# An antibody Fv against a putative ribosomally synthesized peptide with nif11-like leader from Prolixibacteraceae

Target sequence: MAINDAMKFIRESQKDYELRKQVNQCTPDDLFEKLKALGYEFDQSEFEESINMMHVKCQFEEQANQLMQTDMWFKMLLS

Starting Fv, with heavy (H:) and light (L:) chains each numbered sequentially: VH: QVQLVESGGGLIQPGGSLRLSCAASGFTLSDYLMSWVRQAPGKGLEWVSVIYSETLAKYADSVKGRFTISRDNSKNTLYLQMNSLRAEDTAVYYCARNRSGFTSLDYWGQGTLVTVSS VL: QSALTQPPSASGSPGQSVTISCTGTSSDVVSINFVSWYQQHPGKAPKLMIYEASKRPSGVPDRFSGSKSGNTASLTVSGLQAEDEADYYCSSVNFKKQTQVFGGGTKLTVL

The predicted pose of the binder on its target:
């Protein structure tokens, strides 16, 4: 559930501007609570594991580029 | 425990070829991005290559077209095929495991020396 | 020229604090937010000391700390010990090429 929610969030945030806009309004302290309210229940370690699982399945440079940008965007929200 | 052991280094003439191996233990190699990093004698670290999957790898410009990173999952072993070797390729070559899909490298092997000399 | 600039050397006496800088030469290519720091003793492999600018892997003493400001990341070694004498490298990501880049390294001497 938790890994699946993180992978779902990663895929949907890449495609959905309004989702990214809502998430960008979070503070580090309320990020995961807001994500849960949006239907995504996971913690930071589950996000990191999901990124790694998705990176090792990349077959094209564009997939890897997009995943890297999503990872960096999310980690900036926690800083 | 996580361990990486490089082998296959040696003395080779310019224009020659050499294949380095990195035997991984304590984790499944294909679950992680894996990198090669080199260090010329008395010099700093230089990233060489990363492998994502069997169809996707990235290379430093200095080695692109000459080096090929690969792996054999049945042997849990990473490889670096080095062709058209040049004197500037002389270095200790490290294999390393990428952390969390980023380029931070959390485990390193001991290194294997490649000397390219006429 | 490396895209990450470090001073070639730094020094301090036992018990003091020393800070090593790592400055990006182009912020649209290399991100300071994802800087890693590596310690390398002579003849040994590098060891990861800090990742993502300020996070410490398990087993790294908390006297090693990382920070960032503007386009500069910093490694601070507090309570300096003789064993801290080593070369230190920063590293980050080239976004355009999606490759890892290293700084030129800093030789830390414990006086």
């Amino acid at each position: 559930m938790a890994i699946n929610d993180a992978m779902k969030f990663i895929r949907e945030s890449q495609k959905d501007y309004e989702l990214r806009k809502q998430v960008n309004q979070c503070t580090p302290d309320d990020l995961f609570e807001k994500l849960k309210a949006l239907g995504y229940e996971f913690d930071q370690s589950e996000f990191e594991e999901s990124i790694n699982m998705m990176h090792v399945k990349c077959q094209f440079e564009e997939q890897a580029n997009q995943l890297m940008q999503t990872d960096m965007w999310f980690k900036m929200l926690l800083s | 425990q996580v361990q990486l052991v490089e082998s296959g280094g040696g003395l080779i003439q310019p224009g020659g070829s050499l294949r380095l191996s990195c035997a991984a233990s304590g984790f499944t190699l294909s679950d992680y991005l894996m990198s090669w990093v080199r260090q010329a004698p008395g010099k700093g670290l230089e990233w060489v290559s990363v492998i994502y999957s069997e169809t996707l790898a990235k290379y430093a410009d200095s080695v692109k077209g000459r080096f090929t990173i690969s792996r054999d999952n049945s042997k849990n072993t990473l490889y670096l095929q080095m062709n058209s070797l040049r004197a500037e390729d002389t270095a200790v070559y490290y294999c390393a495991r990428n952390r969390s899909g980023f380029t931070s490298l959390d485990y390193w092997g001991q290194g294997t020396l490649v000397t390219v000399s006429s | 020229q490396s895209a990450l600039t470090q001073p070639p050397s730094a020094s301090g006496s036992p018990g003091q604090s020393v800070t090593i800088s790592c400055t990006g030469t182009s912020s649209d290519v290399v991100s300071i937010n994802f800087v890693s720091w590596y310690q390398q003793h002579p003849g040994k492999a590098p060891k990861l000391m800090i990742y993502e600018a300020s996070k410490r892997p398990s087993g790294v003493p908390d006297r090693f700390s990382g920070s960032k400001s503007g386009n500069t990341a910093s490694l601070t070694v507090s309570g300096l010990q003789a064993e801290d004498e080593a070369d230190y490298y920063c590293s980050s990501v080239n976004f355009k090429k999606q490759t890892q880049v290293f700084g030129g390294g800093t030789k830390l001497t414990v006086l």

All structures and binding effects here are computed predictions that would need checking by experiment.

## H:D31G and L:F34Y

With H:D31G and L:F34Y, predicted binding is essentially unchanged. H:G31 loses the aspartate's backbone hydrogen bond to target N52 (unprefixed residues are always the target's). L:F34 rests against M72 and K75, whereas tyrosine keeps M72 and hydrogen-bonds to its backbone. H:S100 also gains a hydrogen bond to K75. Gains and losses may cancel, and the starting design remains the running best.

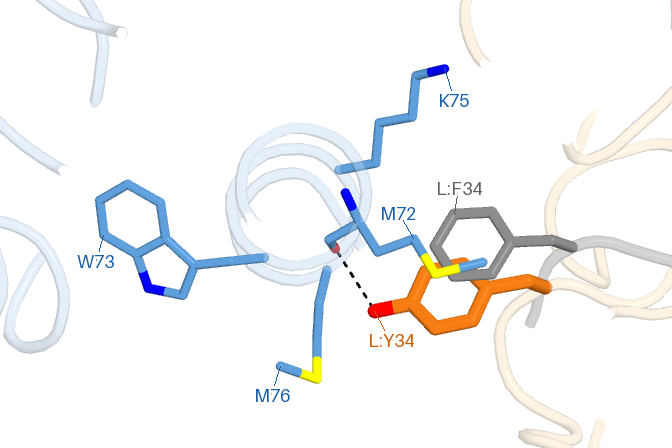
L:F34Y beside M72, W73, K75 and M76, with the old side chain gray, the new one orange and target residues blue. These views use one predicted model apiece and draw its polar contacts as dashes; the text goes by what most predictions agree on, which may be fewer bonds.

## H:L56R and L:F34Y

Pairing H:L56R with L:F34Y is predicted to diminish binding sharply. H:L56, in CDR-H2, normally lies against the target's C58–F60 loop and E61, but this mutant has no reliable modelled pose. Since L:F34Y was just tolerated, suspicion falls on the long, charged arginine, which may fit poorly where leucine sits snugly.

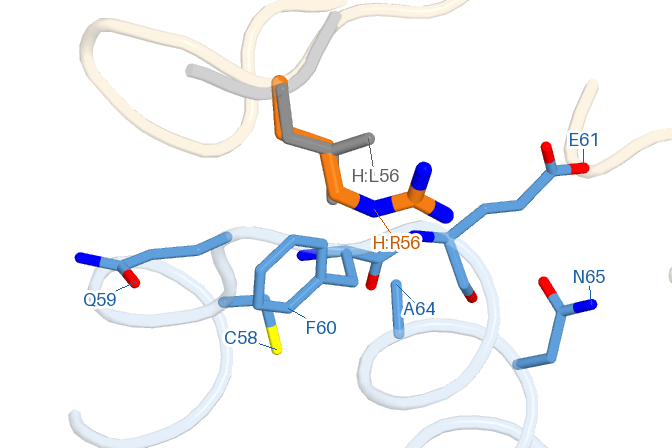
H:L56R laid onto the earlier pose, near C58, Q59, F60 and E61.

## H:G101S and H:F102L

Predicted affinity increases with H:G101S and H:F102L, both in CDR-H3. Glycine only grazes N52 and H55, while serine supplies a hydroxyl and hydrogen-bonds to D71. Leucine keeps the phenylalanine's nonpolar contact with M68. Elsewhere, H:S100 bonds to K75 and L:N33 meets M76, though H:L56 loses Q59. The added polar contacts plausibly help, but neither change is tested alone. This pair becomes the running best.

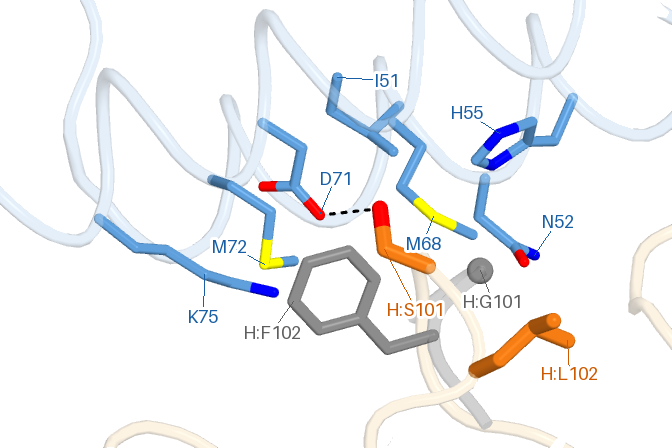
H:G101S and H:F102L near N52, H55, M68 and D71.

## H:D31E and H:Y52K

The H:D31E, H:Y52K mutant is predicted to bind worse. H:31 now only brushes N52 and V56, with either acid. The H:Y52 ring lies against H55 and A64, whereas lysine hardly reaches H55 and V56. H:S53 gains V56, but H:K58 loses its packing against E61. Giving up the ring's contacts without a replacement may be the cost.

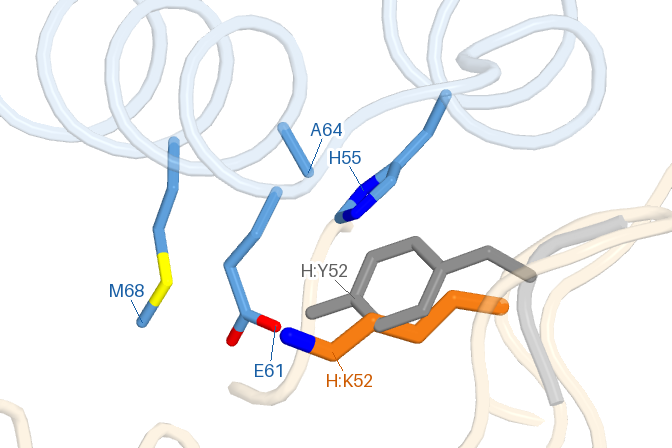
H:Y52K near H55, E61, A64 and M68.

## H:Y52N and H:S101H

Combining H:Y52N and H:S101H greatly reduces predicted binding. No dependable pose emerges, so the new contacts are unknown. Asparagine removes the ring beside H55 and A64, and histidine puts a ring where a small serine bonded to D71. Either could be responsible.

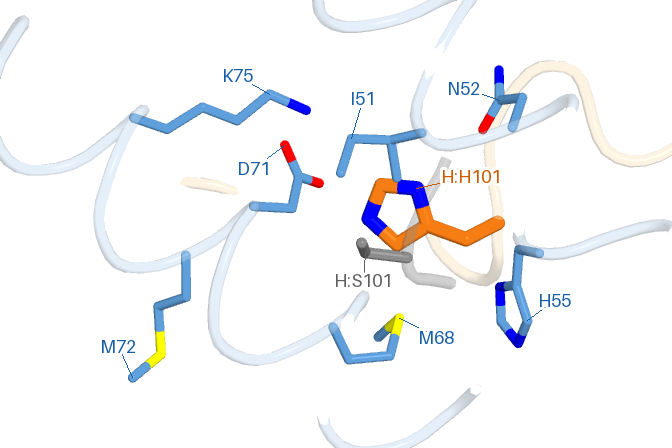
H:S101H near H55, M68 and D71.

## H:Y32H and H:Y52F

H:Y32H with H:Y52F is predicted to bind far more weakly. The changes look mild: H:Y32 has only glancing contact with N52 and V56, and phenylalanine preserves the ring at H:52. Yet the complex cannot be placed with confidence. The missing hydroxyls might matter, but the earlier contacts do not explain this result.

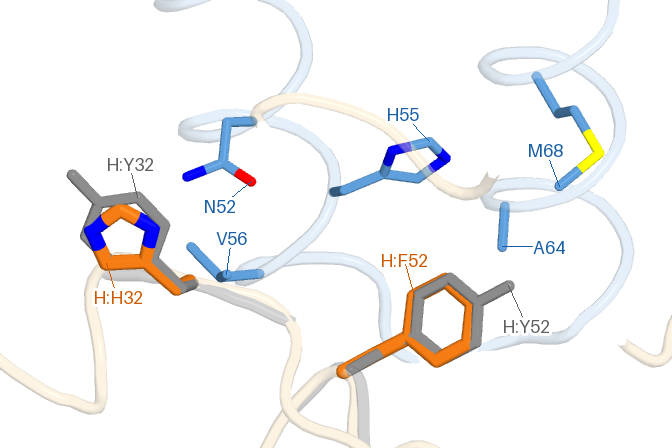
H:Y52F and H:Y32H laid onto the earlier pose, near N52, H55, V56 and A64.

## H:D31Y and H:S53K

Predicted affinity decreases steeply with H:D31Y and H:S53K, and the pose becomes uncertain. H:D31 makes little contact, but H:S53 hydrogen-bonds to the backbone of C58. Such a short-range bond suits a small side chain, so lysine may push the loops apart. The bulky tyrosine could also contribute.

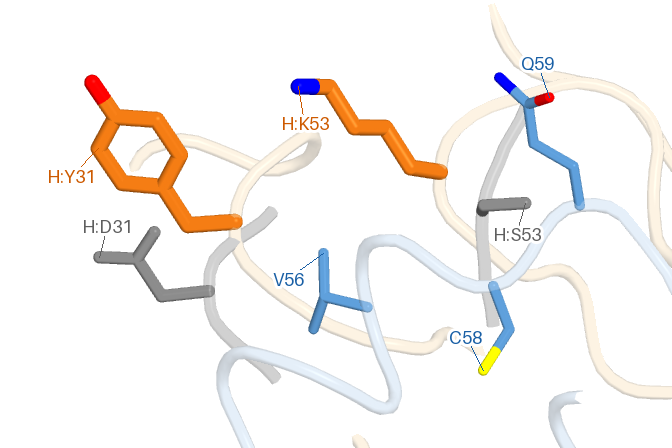
H:S53K and H:D31Y near V56, C58 and Q59.

## H:L33F and H:S101P

The mutant carrying H:L33F and H:S101P is predicted to bind much worse, with no convincing pose. Phenylalanine enlarges a leucine that already sits against H55. Proline removes the hydroxyl that bonds to D71 and restricts the CDR-H3 backbone.

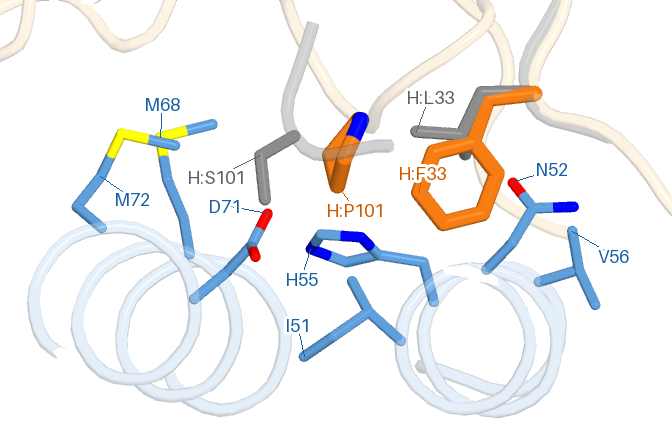
H:S101P and H:L33F laid onto the earlier pose, near H55, V56 and D71.

## H:L33I and H:S101P

With H:L33I alongside H:S101P, predicted binding is again severely reduced and the pose unresolved. Isoleucine matches leucine's size, so extra bulk beside H55 cannot explain both mutants. The shared proline is the simpler suspect, although H:33 might also need leucine's particular shape.

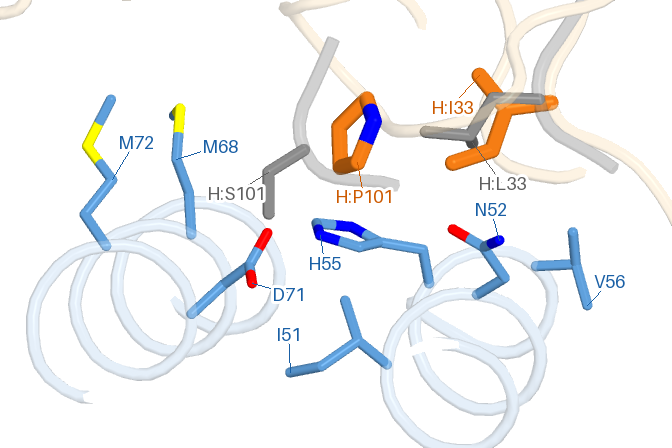
H:S101P and H:L33I near H55, V56 and D71.

## H:Y52E and L:F95Y

H:Y52E and L:F95Y leave predicted affinity about where it was. Glutamate trades the ring's packing on H55 and A64 for a hydrogen bond to H55. In CDR-L3, L:F95 skims N65, M68 and M72, and tyrosine skims only M72. H:K58 exchanges packing on E61 for a bond to N65, while H:S53 gains V56 and H:L56 regains Q59. A ring at H:52 thus seems replaceable if H55 stays engaged, but neither change is kept.

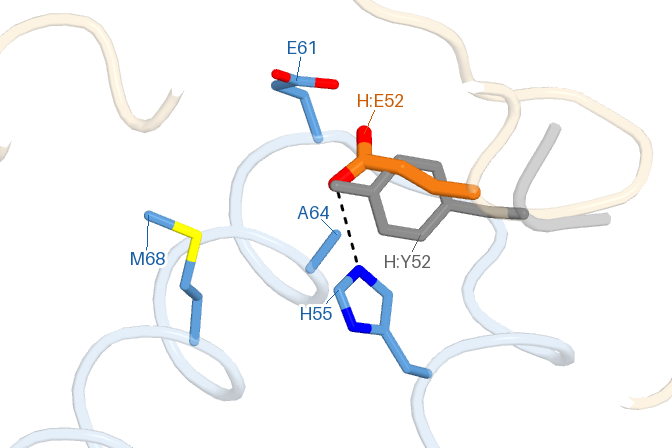
H:Y52E near H55, E61, A64 and M68.

## H:K58L and L:F34Y

Together, H:K58L and L:F34Y are predicted to diminish binding. Leucine still touches E61 but cannot form lysine's salt bridge. L:Y34 again bonds to the M72 backbone, giving up K75 and M76. H:R99 gains a backbone hydrogen bond to N52, but packing is lost between H:S101 and D71, H:L102 and M68, and L:N33 and M76. Both the missing charge pair and the looser fit may count.

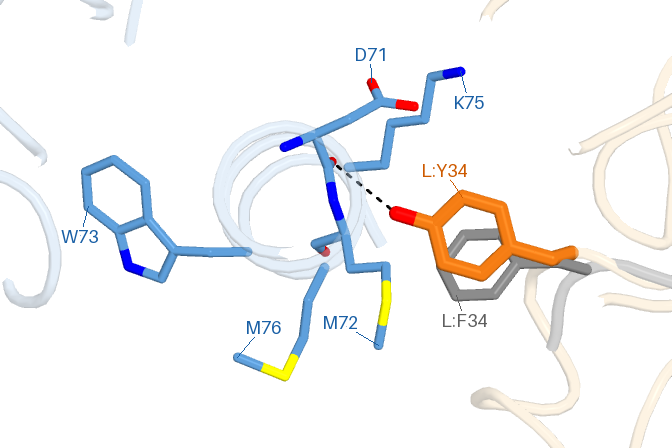
L:F34Y near M72, K75 and M76.

## H:Y32R and H:S53R

Introducing H:Y32R and H:S53R gives a mutant predicted to bind far worse, with no trustworthy pose. One arginine replaces a tyrosine at the interface edge, and the other removes the serine bonded to C58. This echoes the lysine at H:53 and suggests limited room, though H:32 may instead need its tyrosine.

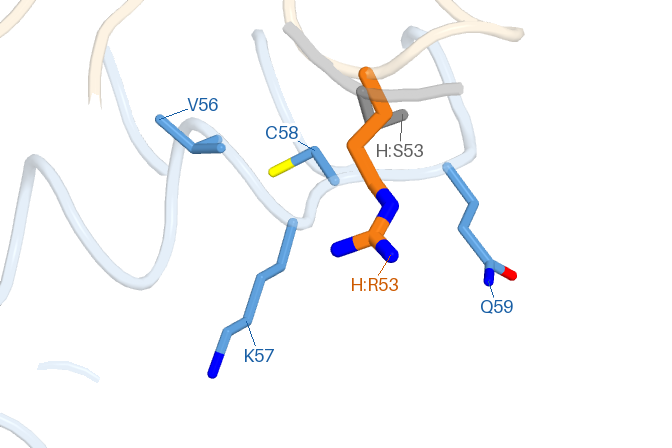
H:S53R near V56, K57, C58 and Q59.

## H:D31N and H:L56R

For H:D31N with H:L56R, predicted affinity drops heavily. Asparagine is a modest swap at a lightly engaged position, while arginine replaces the leucine against C58, F60 and E61. Both mutants containing H:L56R lack a credible pose, which suggests that nearby E61 is not enough to make a positive charge welcome.

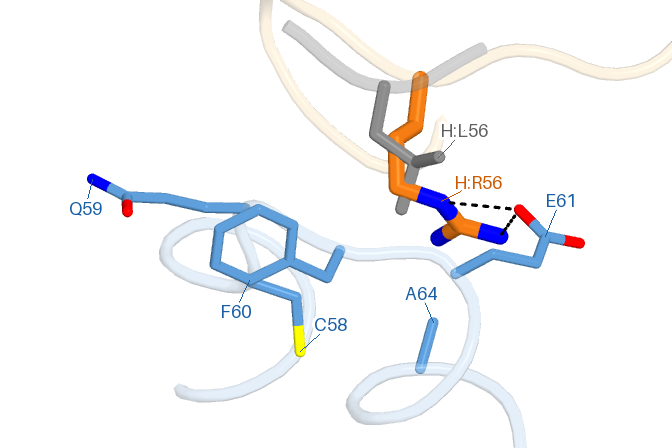
H:L56R near C58, Q59, F60 and E61.

## H:L29F and H:D31N

H:L29F and H:D31N are predicted to boost binding greatly. Where aspartate only brushed N52 and V56, neutral asparagine settles against M53. H:L56 recovers Q59, while H:S101 loses some packing on D71. Neither residue at H:29 touches the target consistently, so phenylalanine may act by shaping CDR-H1. These small contact shifts do not fully explain the gain. Both changes join the running best, which further implicates arginine in the previous mutant.

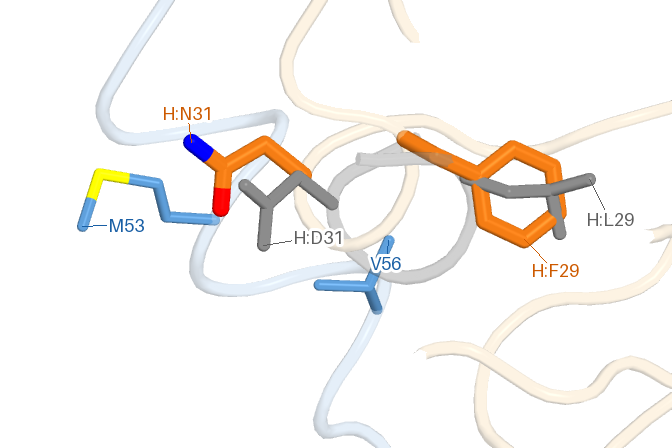
H:D31N and H:L29F with M53 and V56.

## H:T55V and L:S31A

With H:T55V and L:S31A, the Fv is predicted to bind more tightly. Threonine scarcely meets C58 and Q59, but valine, with a methyl in place of the hydroxyl, packs against Q59. L:S31 has no lasting contact, and alanine just reaches M72.

There are costs: H:K58 loses its E61 salt bridge, H:S101 loses its D71 bond and M68 contact, and H:R99 approaches the similarly charged K75. Better nonpolar fit may outweigh these, and both changes are carried forward.

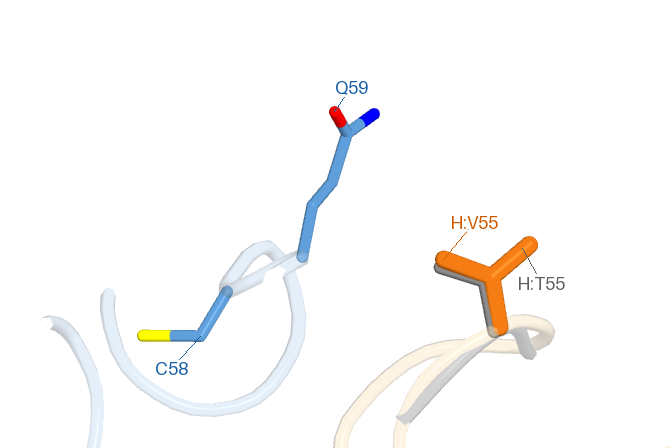
H:T55V beside C58 and Q59.

## H:S53Q and L:E52S

Predicted binding is strongly reduced by H:S53Q with L:E52S, and no clear pose remains. Glutamine lengthens the serine that touches K57 and bonds to the C58 backbone. L:E52S removes a possible repulsion from E48, but also a salt bridge to K75. Either change could explain the loss.

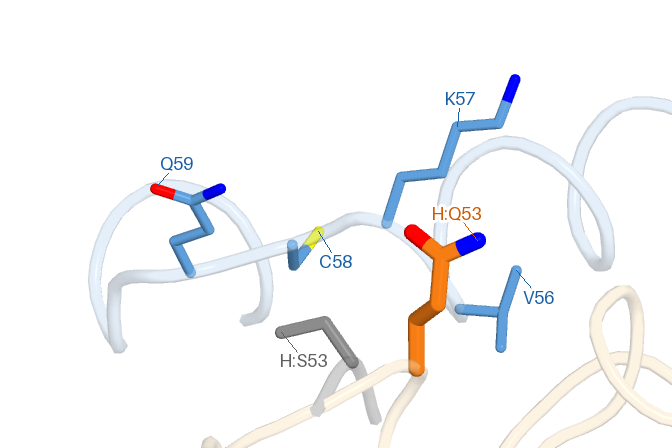
H:S53Q near V56, K57, C58 and Q59.

## The resulting design

The best design overall carries H:L29F, H:D31N, H:T55V, H:G101S, H:F102L and L:S31A. It has a confidently modelled interface and is predicted to bind far better than the starting Fv.

Its sequence: VH: QVQLVESGGGLIQPGGSLRLSCAASGFTFSNYLMSWVRQAPGKGLEWVSVIYSEVLAKYADSVKGRFTISRDNSKNTLYLQMNSLRAEDTAVYYCARNRSSLTSLDYWGQGTLVTVSS VL: QSALTQPPSASGSPGQSVTISCTGTSSDVVAINFVSWYQQHPGKAPKLMIYEASKRPSGVPDRFSGSKSGNTASLTVSGLQAEDEADYYCSSVNFKKQTQVFGGGTKLTVL

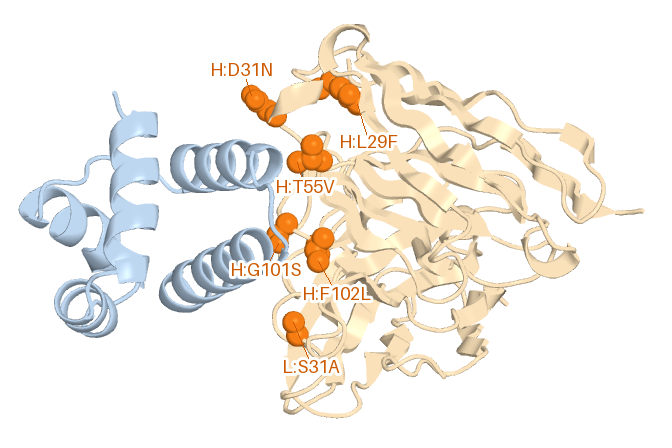
The whole complex, with the target pale blue, the binder pale orange and side chains that differ from the start as orange spheres.

## What this target wants from a binder

At the C58–F60 loop, the predictions favor compact side chains: H:S53 for the C58 backbone, with nonpolar H:V55 and H:L56 against the loop. On the neighboring helix, H:L33 and H:Y52 cover H55, although glutamate at H:52 is tolerated in one pairing. Neutral H:N31 with aromatic H:F29 is the favored combination in CDR-H1.

The helical methionines M68, M72 and M76 suit mostly nonpolar partners, supplied by H:L102, L:F34, L:V93 and L:F95. Polar groups complete the modelled interface: L:E52 pairs with K75, H:R99 pairs with E48, H:S100 bonds to D71 and K75, and H:K58 touches E61 and bonds to N65.

The predictions disfavor long side chains at H:53, arginine at H:56, proline or histidine at H:101, and replacing H:Y32. Removing the charge at H:K58 or L:E52 also looks risky, and L:F34Y shows no benefit. Because every mutant carries two changes, each of these preferences is an inference.